Editing an antibody Fv against a P-Rex1 PDZ domain

An aspartate in an acidic loop stood out in this site on the PDZ domain of mouse phosphatidylinositol 3,4,5-trisphosphate-dependent Rac exchanger 1 protein (P-Rex1). The starting antibody surrounded it with aromatic and basic side chains from both variable domains, VH and VL. No candidate was made or tested; all structures and binding effects were computed.

Target sequence: RLLIPPQEDDYGFDLEEKNKAVVVKSVQRGSLAEMAGLQAGRKIYSINEDLVFLRPFSEVETILNQFFCSRRPLRLLVA

Starting antibody: VH: QVQLVQSGAEVKKPGASVKVSCKAFGYNFTESFIHWVRQAPGQGLEWVGWIFPNDGRTNYAQKFQGRVTMTRDTSISTAYMELSRLRSDDTAVYYCARRIVGSRSFDIWGQGTMVTVSS VL: DIQMTQSPSSVSASVGDRVTIACRASESIGSFLNWYQQRPGKAPQLLIYAADDLQSGVPSRFSGSGSGTDFTLTINSLQPEDFATYYCQQKSLYTWTFGGGTKLEIK

Residues are numbered sequentially along each chain, which makes that aspartate target Asp9. Each candidate added one edit to the incumbent, the best design so far.

Candidate 1. VL F32L replaced a CDR-L1 phenylalanine that lay against target Asp14, Ser26, Val27 and Gln28. With the starting design as the baseline, predicted affinity stayed about level, and the edit was not kept. Leucine retained Ser26 and Gln28, while VH Arg104 settled against target Gly12 and Phe13, perhaps offsetting the loss of the ring.

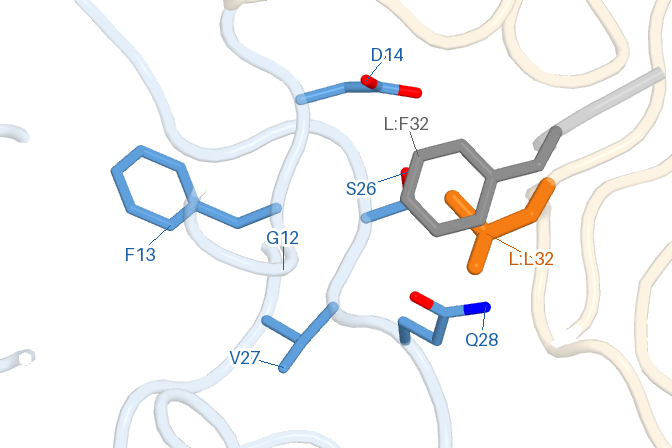
VL F32L, with the old side chain in gray, the new one in orange and target residues, including Asp14, Ser26, Val27 and Gln28, in blue. Throughout, dashed lines are the polar contacts of just the one model drawn; the description keeps to bonds found in a majority of the models.

Candidate 2. VH R104H changed a CDR-H3 arginine that formed salt bridges with target Asp10 and Asp14 and a hydrogen bond to the backbone of target Phe13. Following the edit, the complex was predicted to be more stable, and this candidate became the incumbent. Histidine hydrogen-bonded to both aspartates and rested against Asp10, although VH Trp50 lost its hydrogen bond to target Asp9. A compact ring may have satisfied these carboxylates without the cost of ordering a long, flexible side chain.

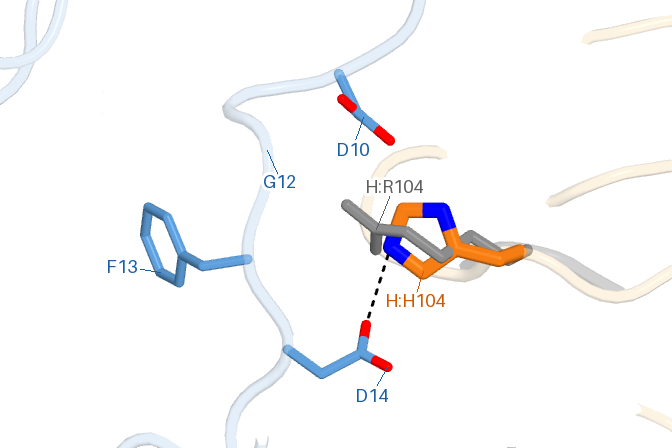
VH R104H with target Asp10, Gly12, Phe13 and Asp14.

Candidate 3. VH S103R replaced the neighboring serine, which had no lasting contact with the target. Applied to the incumbent, the edit favored binding in the prediction and was carried forward. Arginine formed a salt bridge with Glu61 on a target helix, probably because it had the length and charge that serine lacked.

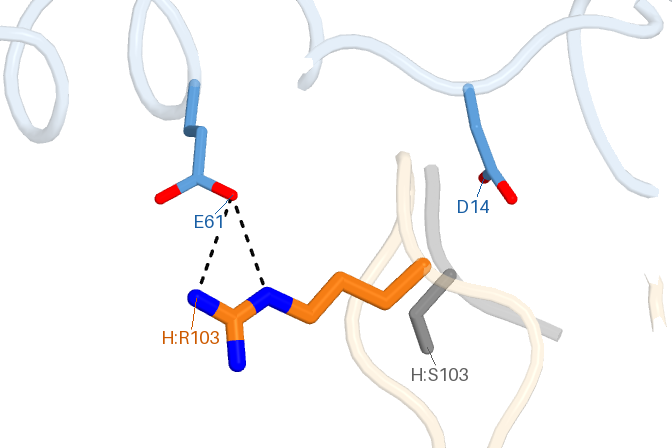
VH S103R with target Asp14 and Glu61.

Candidate 4. VL S92Y enlarged a CDR-L3 serine that only grazed target Gln28. The antibody bearing it was predicted to stick far worse than the incumbent, so serine stayed. Tyrosine leaned on target Arg29, but VL Leu93 lost touch with target Ser31. The bulky ring may have disturbed the fit between the antibody and target loops.

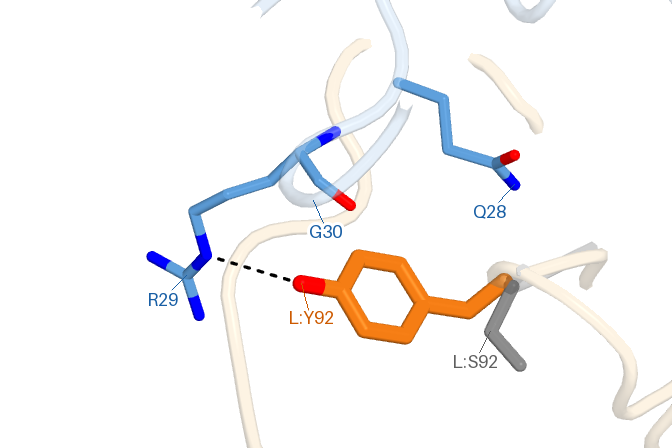
VL S92Y with target Gln28, Arg29 and Gly30.

Candidate 5. VL S92E exchanged the same serine, at the edge of target Gln28, for an acid. Relative to the incumbent, the edit lowered predicted affinity and was dropped. Glutamate also made only glancing contact with Gln28, apparently adding size and charge without finding a partner. Together with the tyrosine result, this suggested that the position suited a small residue.

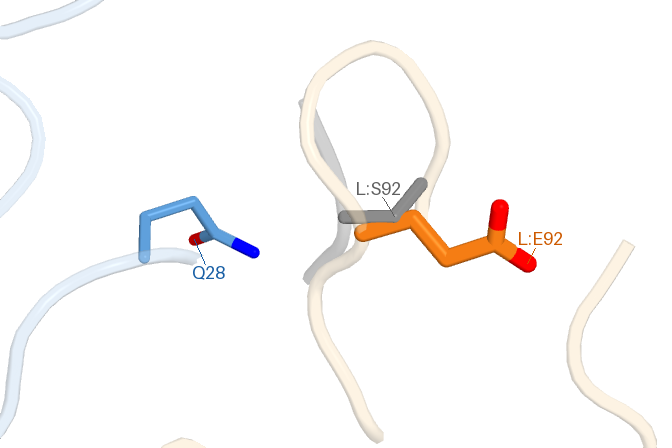
VL S92E with target Gln28.

Candidate 6. VH V101F replaced a CDR-H3 valine that rested on target Asn65 and Phe68. After the edit, the modelled complex was about equally stable, and the incumbent stood. Phenylalanine kept those contacts and reached target Asp10, Tyr11 and Leu64, while VH Arg99 packed against target Asp9. However, VH His104 lost its hydrogen bond to target Asp14, so the wider footprint may have come at a neighbor's expense.

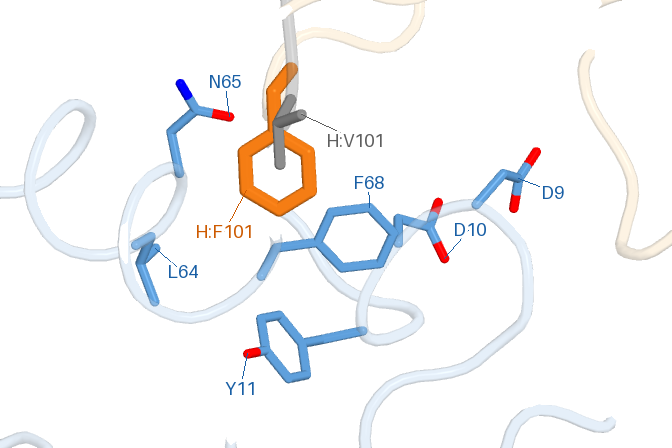
VH V101F with target Asp10, Tyr11, Leu64, Asn65 and Phe68.

Candidate 7. VL E27K reversed the charge of a CDR-L1 glutamate that formed a salt bridge with target Arg29. The edit was computed to be roughly neutral for binding and was not adopted. Lysine merely brushed Arg29. The lost bridge was probably worth little, as is common for ion pairs open to water.

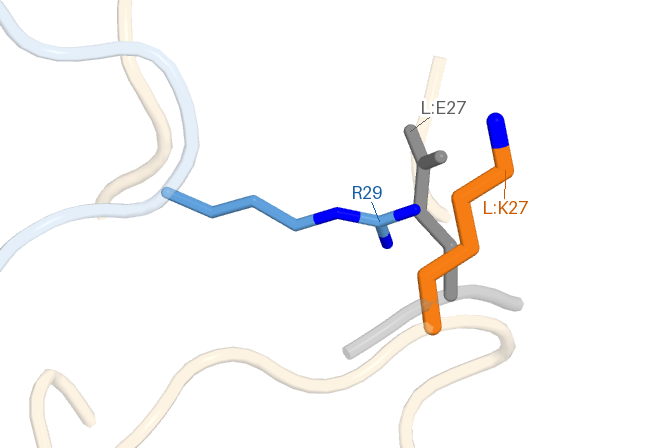
VL E27K with target Arg29.

Candidate 8. VH R57N removed a CDR-H2 arginine that formed a salt bridge with target Glu8 and hydrogen-bonded to its backbone, while lying near the positive charge of target Arg71. This antibody was expected to stick about as well as the incumbent, which remained. Asparagine made no persistent target contact, but VH Asp55 gained a salt bridge with Arg71, and VH His104 traded its hydrogen bond to target Asp14 for packing. Less repulsion and the new bridge plausibly balanced the losses.

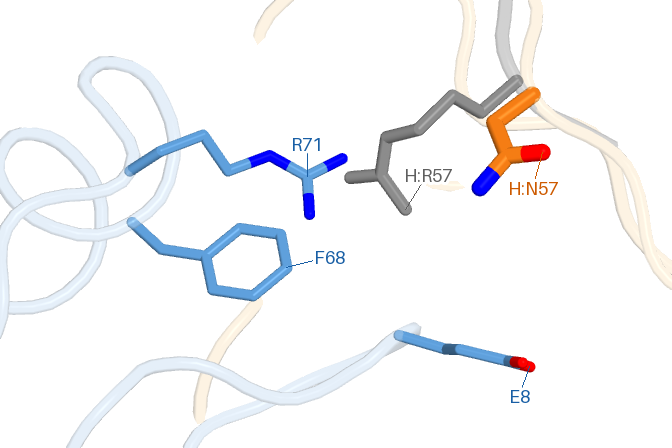
VH R57N with target Glu8, Phe68 and Arg71.

Candidate 9. VL L93Y replaced a CDR-L3 leucine that sat against target Gly30 and Ser31. Predicted affinity fell below that of the incumbent, and leucine was retained. Tyrosine touched only Gly30, and the backbone hydrogen bond between VL Lys91 and target Gln28 disappeared. As at the adjacent position, a large ring seemed to unsettle the loop's fit.

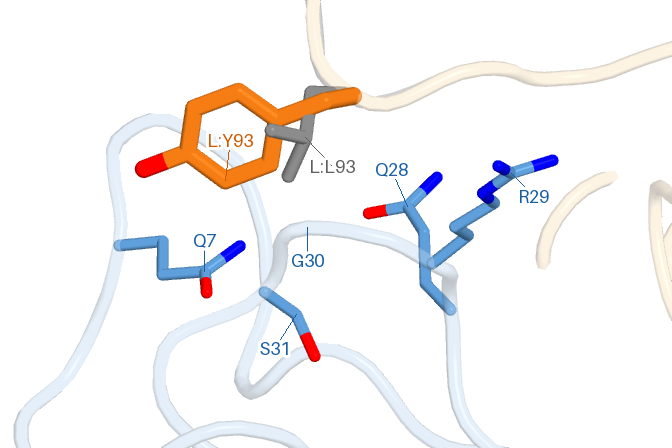
VL L93Y with target Gln28, Arg29, Gly30 and Ser31.

Candidate 10. VH E31H changed a CDR-H1 glutamate that lightly touched target Asn65 and Cys69. Following the edit, the complex was predicted to be about as stable as before, so the incumbent held. Histidine made a backbone hydrogen bond with Asn65 and packed against Cys69, while VL Lys91 gained hydrogen bonding and packing with target Gln28. These added contacts did not explain the unchanged result.

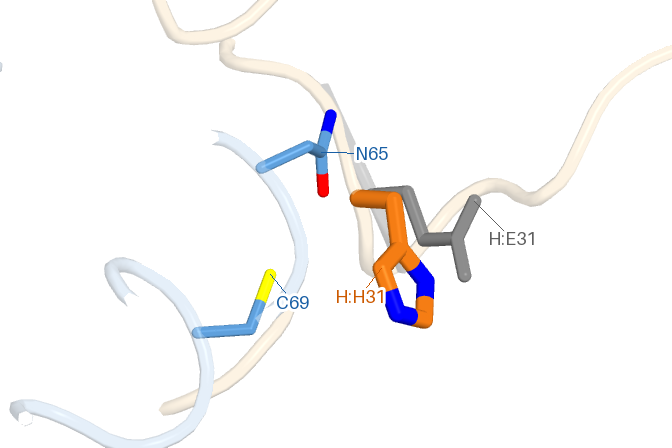
VH E31H with target Asn65 and Cys69.

Candidate 11. VH E31T put threonine in place of that same glutamate beside target Asn65 and Cys69. Applied to the incumbent, it had little effect on predicted binding and was set aside. Threonine met both residues as histidine had. A backbone hydrogen bond needs no particular side chain, which may be why such different residues fared alike.

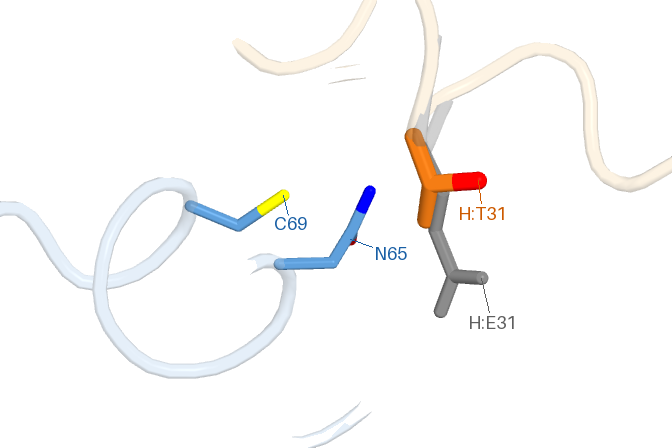
VH E31T with target Asn65 and Cys69.

Candidate 12. VL D52I replaced a CDR-L2 aspartate that formed a salt bridge with target Lys25. The edited antibody was predicted to hold the target less well than the incumbent and was discarded. Isoleucine scarcely reached Lys25, and VL Ser31 exchanged its backbone hydrogen bond to target Ser26 for one from its side chain. The likely cost was the lost charge pairing, which a hydrocarbon could not supply.

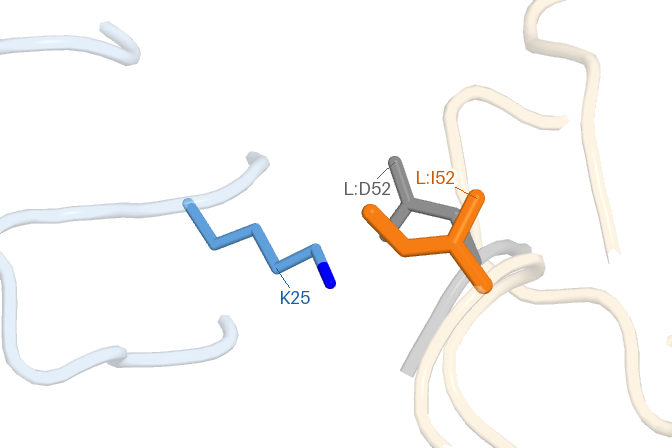
VL D52I with target Lys25.

Candidate 13. VL W96S shrank a CDR-L3 tryptophan that, in the incumbent, made only marginal contact with target Asp9. The edit kept computed affinity near baseline and was not carried forward. Serine had no regular target contact, and VL Lys91 lost its salt bridge with target Asp10. Neither the ring nor that bridge appeared essential in this setting.

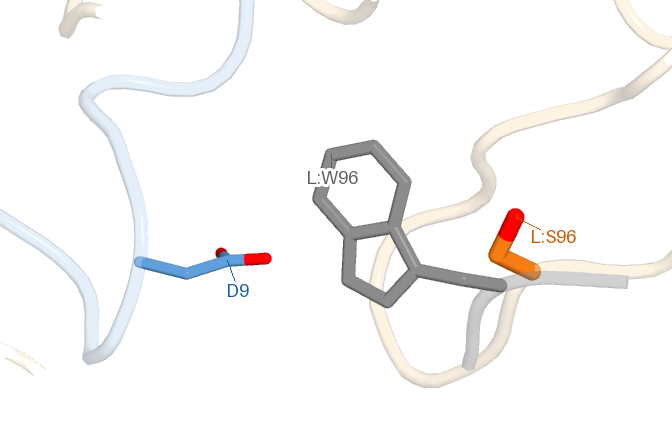
VL W96S with target Asp9.

Candidate 14. VH V101S put a small polar residue in place of the valine lying on target Asn65 and Phe68. The resulting complex had about the same predicted stability, and valine stayed. Serine still touched Phe68 and made a backbone hydrogen bond with Asn65, while VH Arg99 gained packing against target Asp9. With serine, valine and phenylalanine all comparable, side-chain size seemed to matter little here.

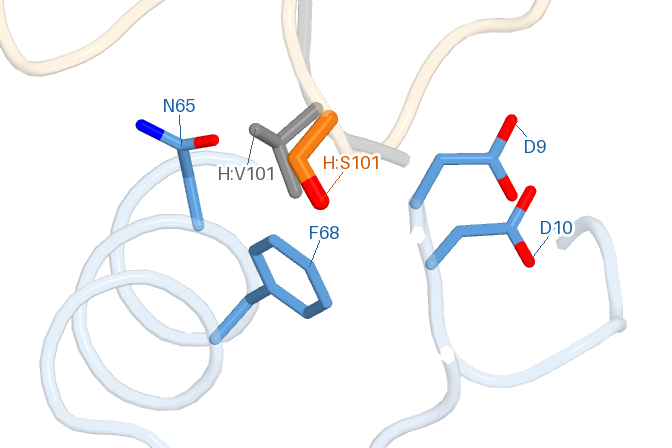
VH V101S with target Asp9, Asp10, Asn65 and Phe68.

Candidate 15. VH G102V added a side chain at a CDR-H3 glycine that just skimmed target Asp14. The edit was predicted to favor binding, and this candidate became the incumbent. Valine packed against Glu61 and Leu64 on the target helix. VH Trp50 regained its hydrogen bond to target Asp9, VH Arg99 packed against that aspartate, and VH Val101 reached target Asp10. The branched residue probably filled unused space and may also have stiffened the loop.

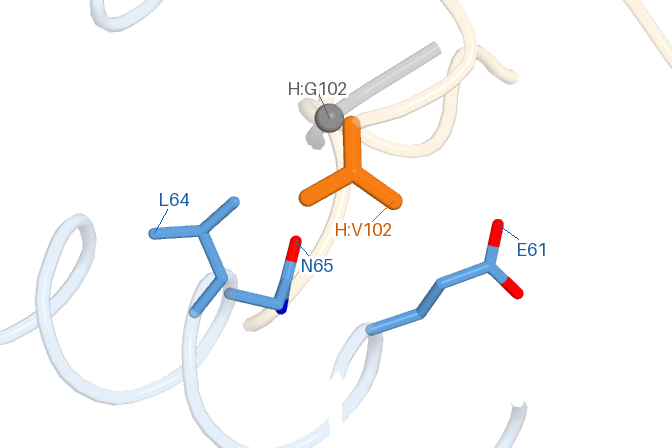
VH G102V with target Glu61, Leu64 and Asn65.

Candidate 16. VH V102I lengthened the new valine, which lay against target Glu61 and Leu64. The antibody bearing it was expected to stick about as well as the incumbent, so valine remained. Isoleucine touched the same residues, suggesting that its extra carbon found little more to cover.

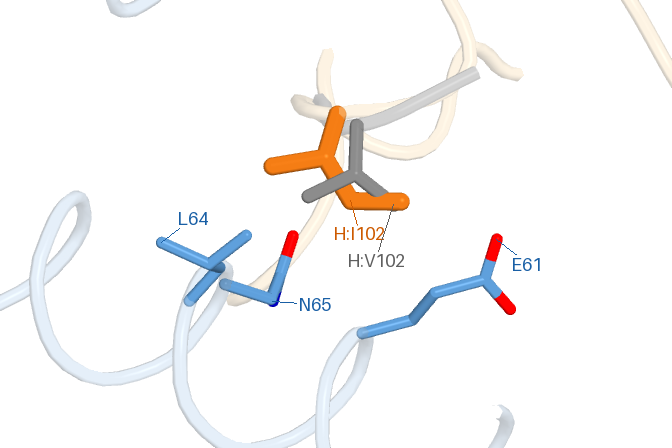
VH V102I with target Glu61, Leu64 and Asn65.

The best design overall was candidate 15, which combined VH G102V, S103R and R104H, all in CDR-H3, with an unchanged VL. It was predicted to bind far better than the starting antibody, and its interface was modelled with confidence.

Final antibody: VH: QVQLVQSGAEVKKPGASVKVSCKAFGYNFTESFIHWVRQAPGQGLEWVGWIFPNDGRTNYAQKFQGRVTMTRDTSISTAYMELSRLRSDDTAVYYCARRIVVRHSFDIWGQGTMVTVSS VL: DIQMTQSPSSVSASVGDRVTIACRASESIGSFLNWYQQRPGKAPQLLIYAADDLQSGVPSRFSGSGSGTDFTLTINSLQPEDFATYYCQQKSLYTWTFGGGTKLEIK

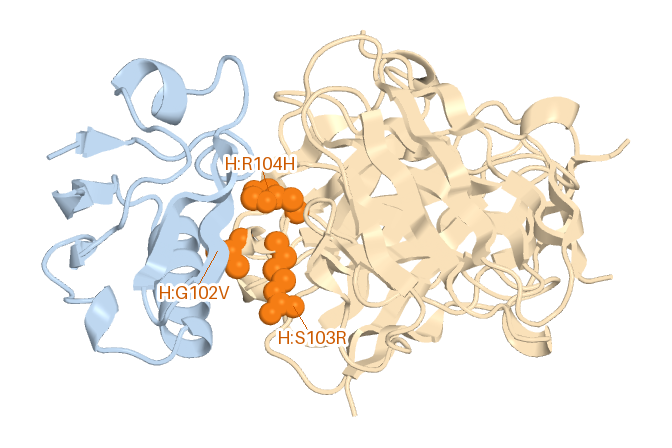
The whole final complex, with the target in pale blue, the antibody in pale orange and the side chains from VH G102V, S103R and R104H as orange spheres.

The predictions favored a CDR-H3 that engaged both the target's helix and its aspartates. That meant valine or isoleucine at VH 102 against target Glu61 and Leu64, arginine at VH 103 to pair with Glu61, and histidine at VH 104 beside target Asp10 and Asp14. In the final model, VH Phe33, Trp50 and Arg99 and VL Lys91 surrounded target Asp9, while VH Phe33 and Phe52 covered target Phe68. Those antibody positions were never edited, so their importance was inferred from contacts alone.

In VL, the predictions favored keeping an acid at position 52 for target Lys25, a small serine at 92 and leucine at 93. VH 31, 57 and 101 and VL 27, 32 and 96 tolerated the replacements tried without clear gain. The changes to avoid, by these predictions, were swapping VL Asp52 for a hydrophobic residue and adding bulk where CDR-L3 met the target loop from Gln28 to Ser31.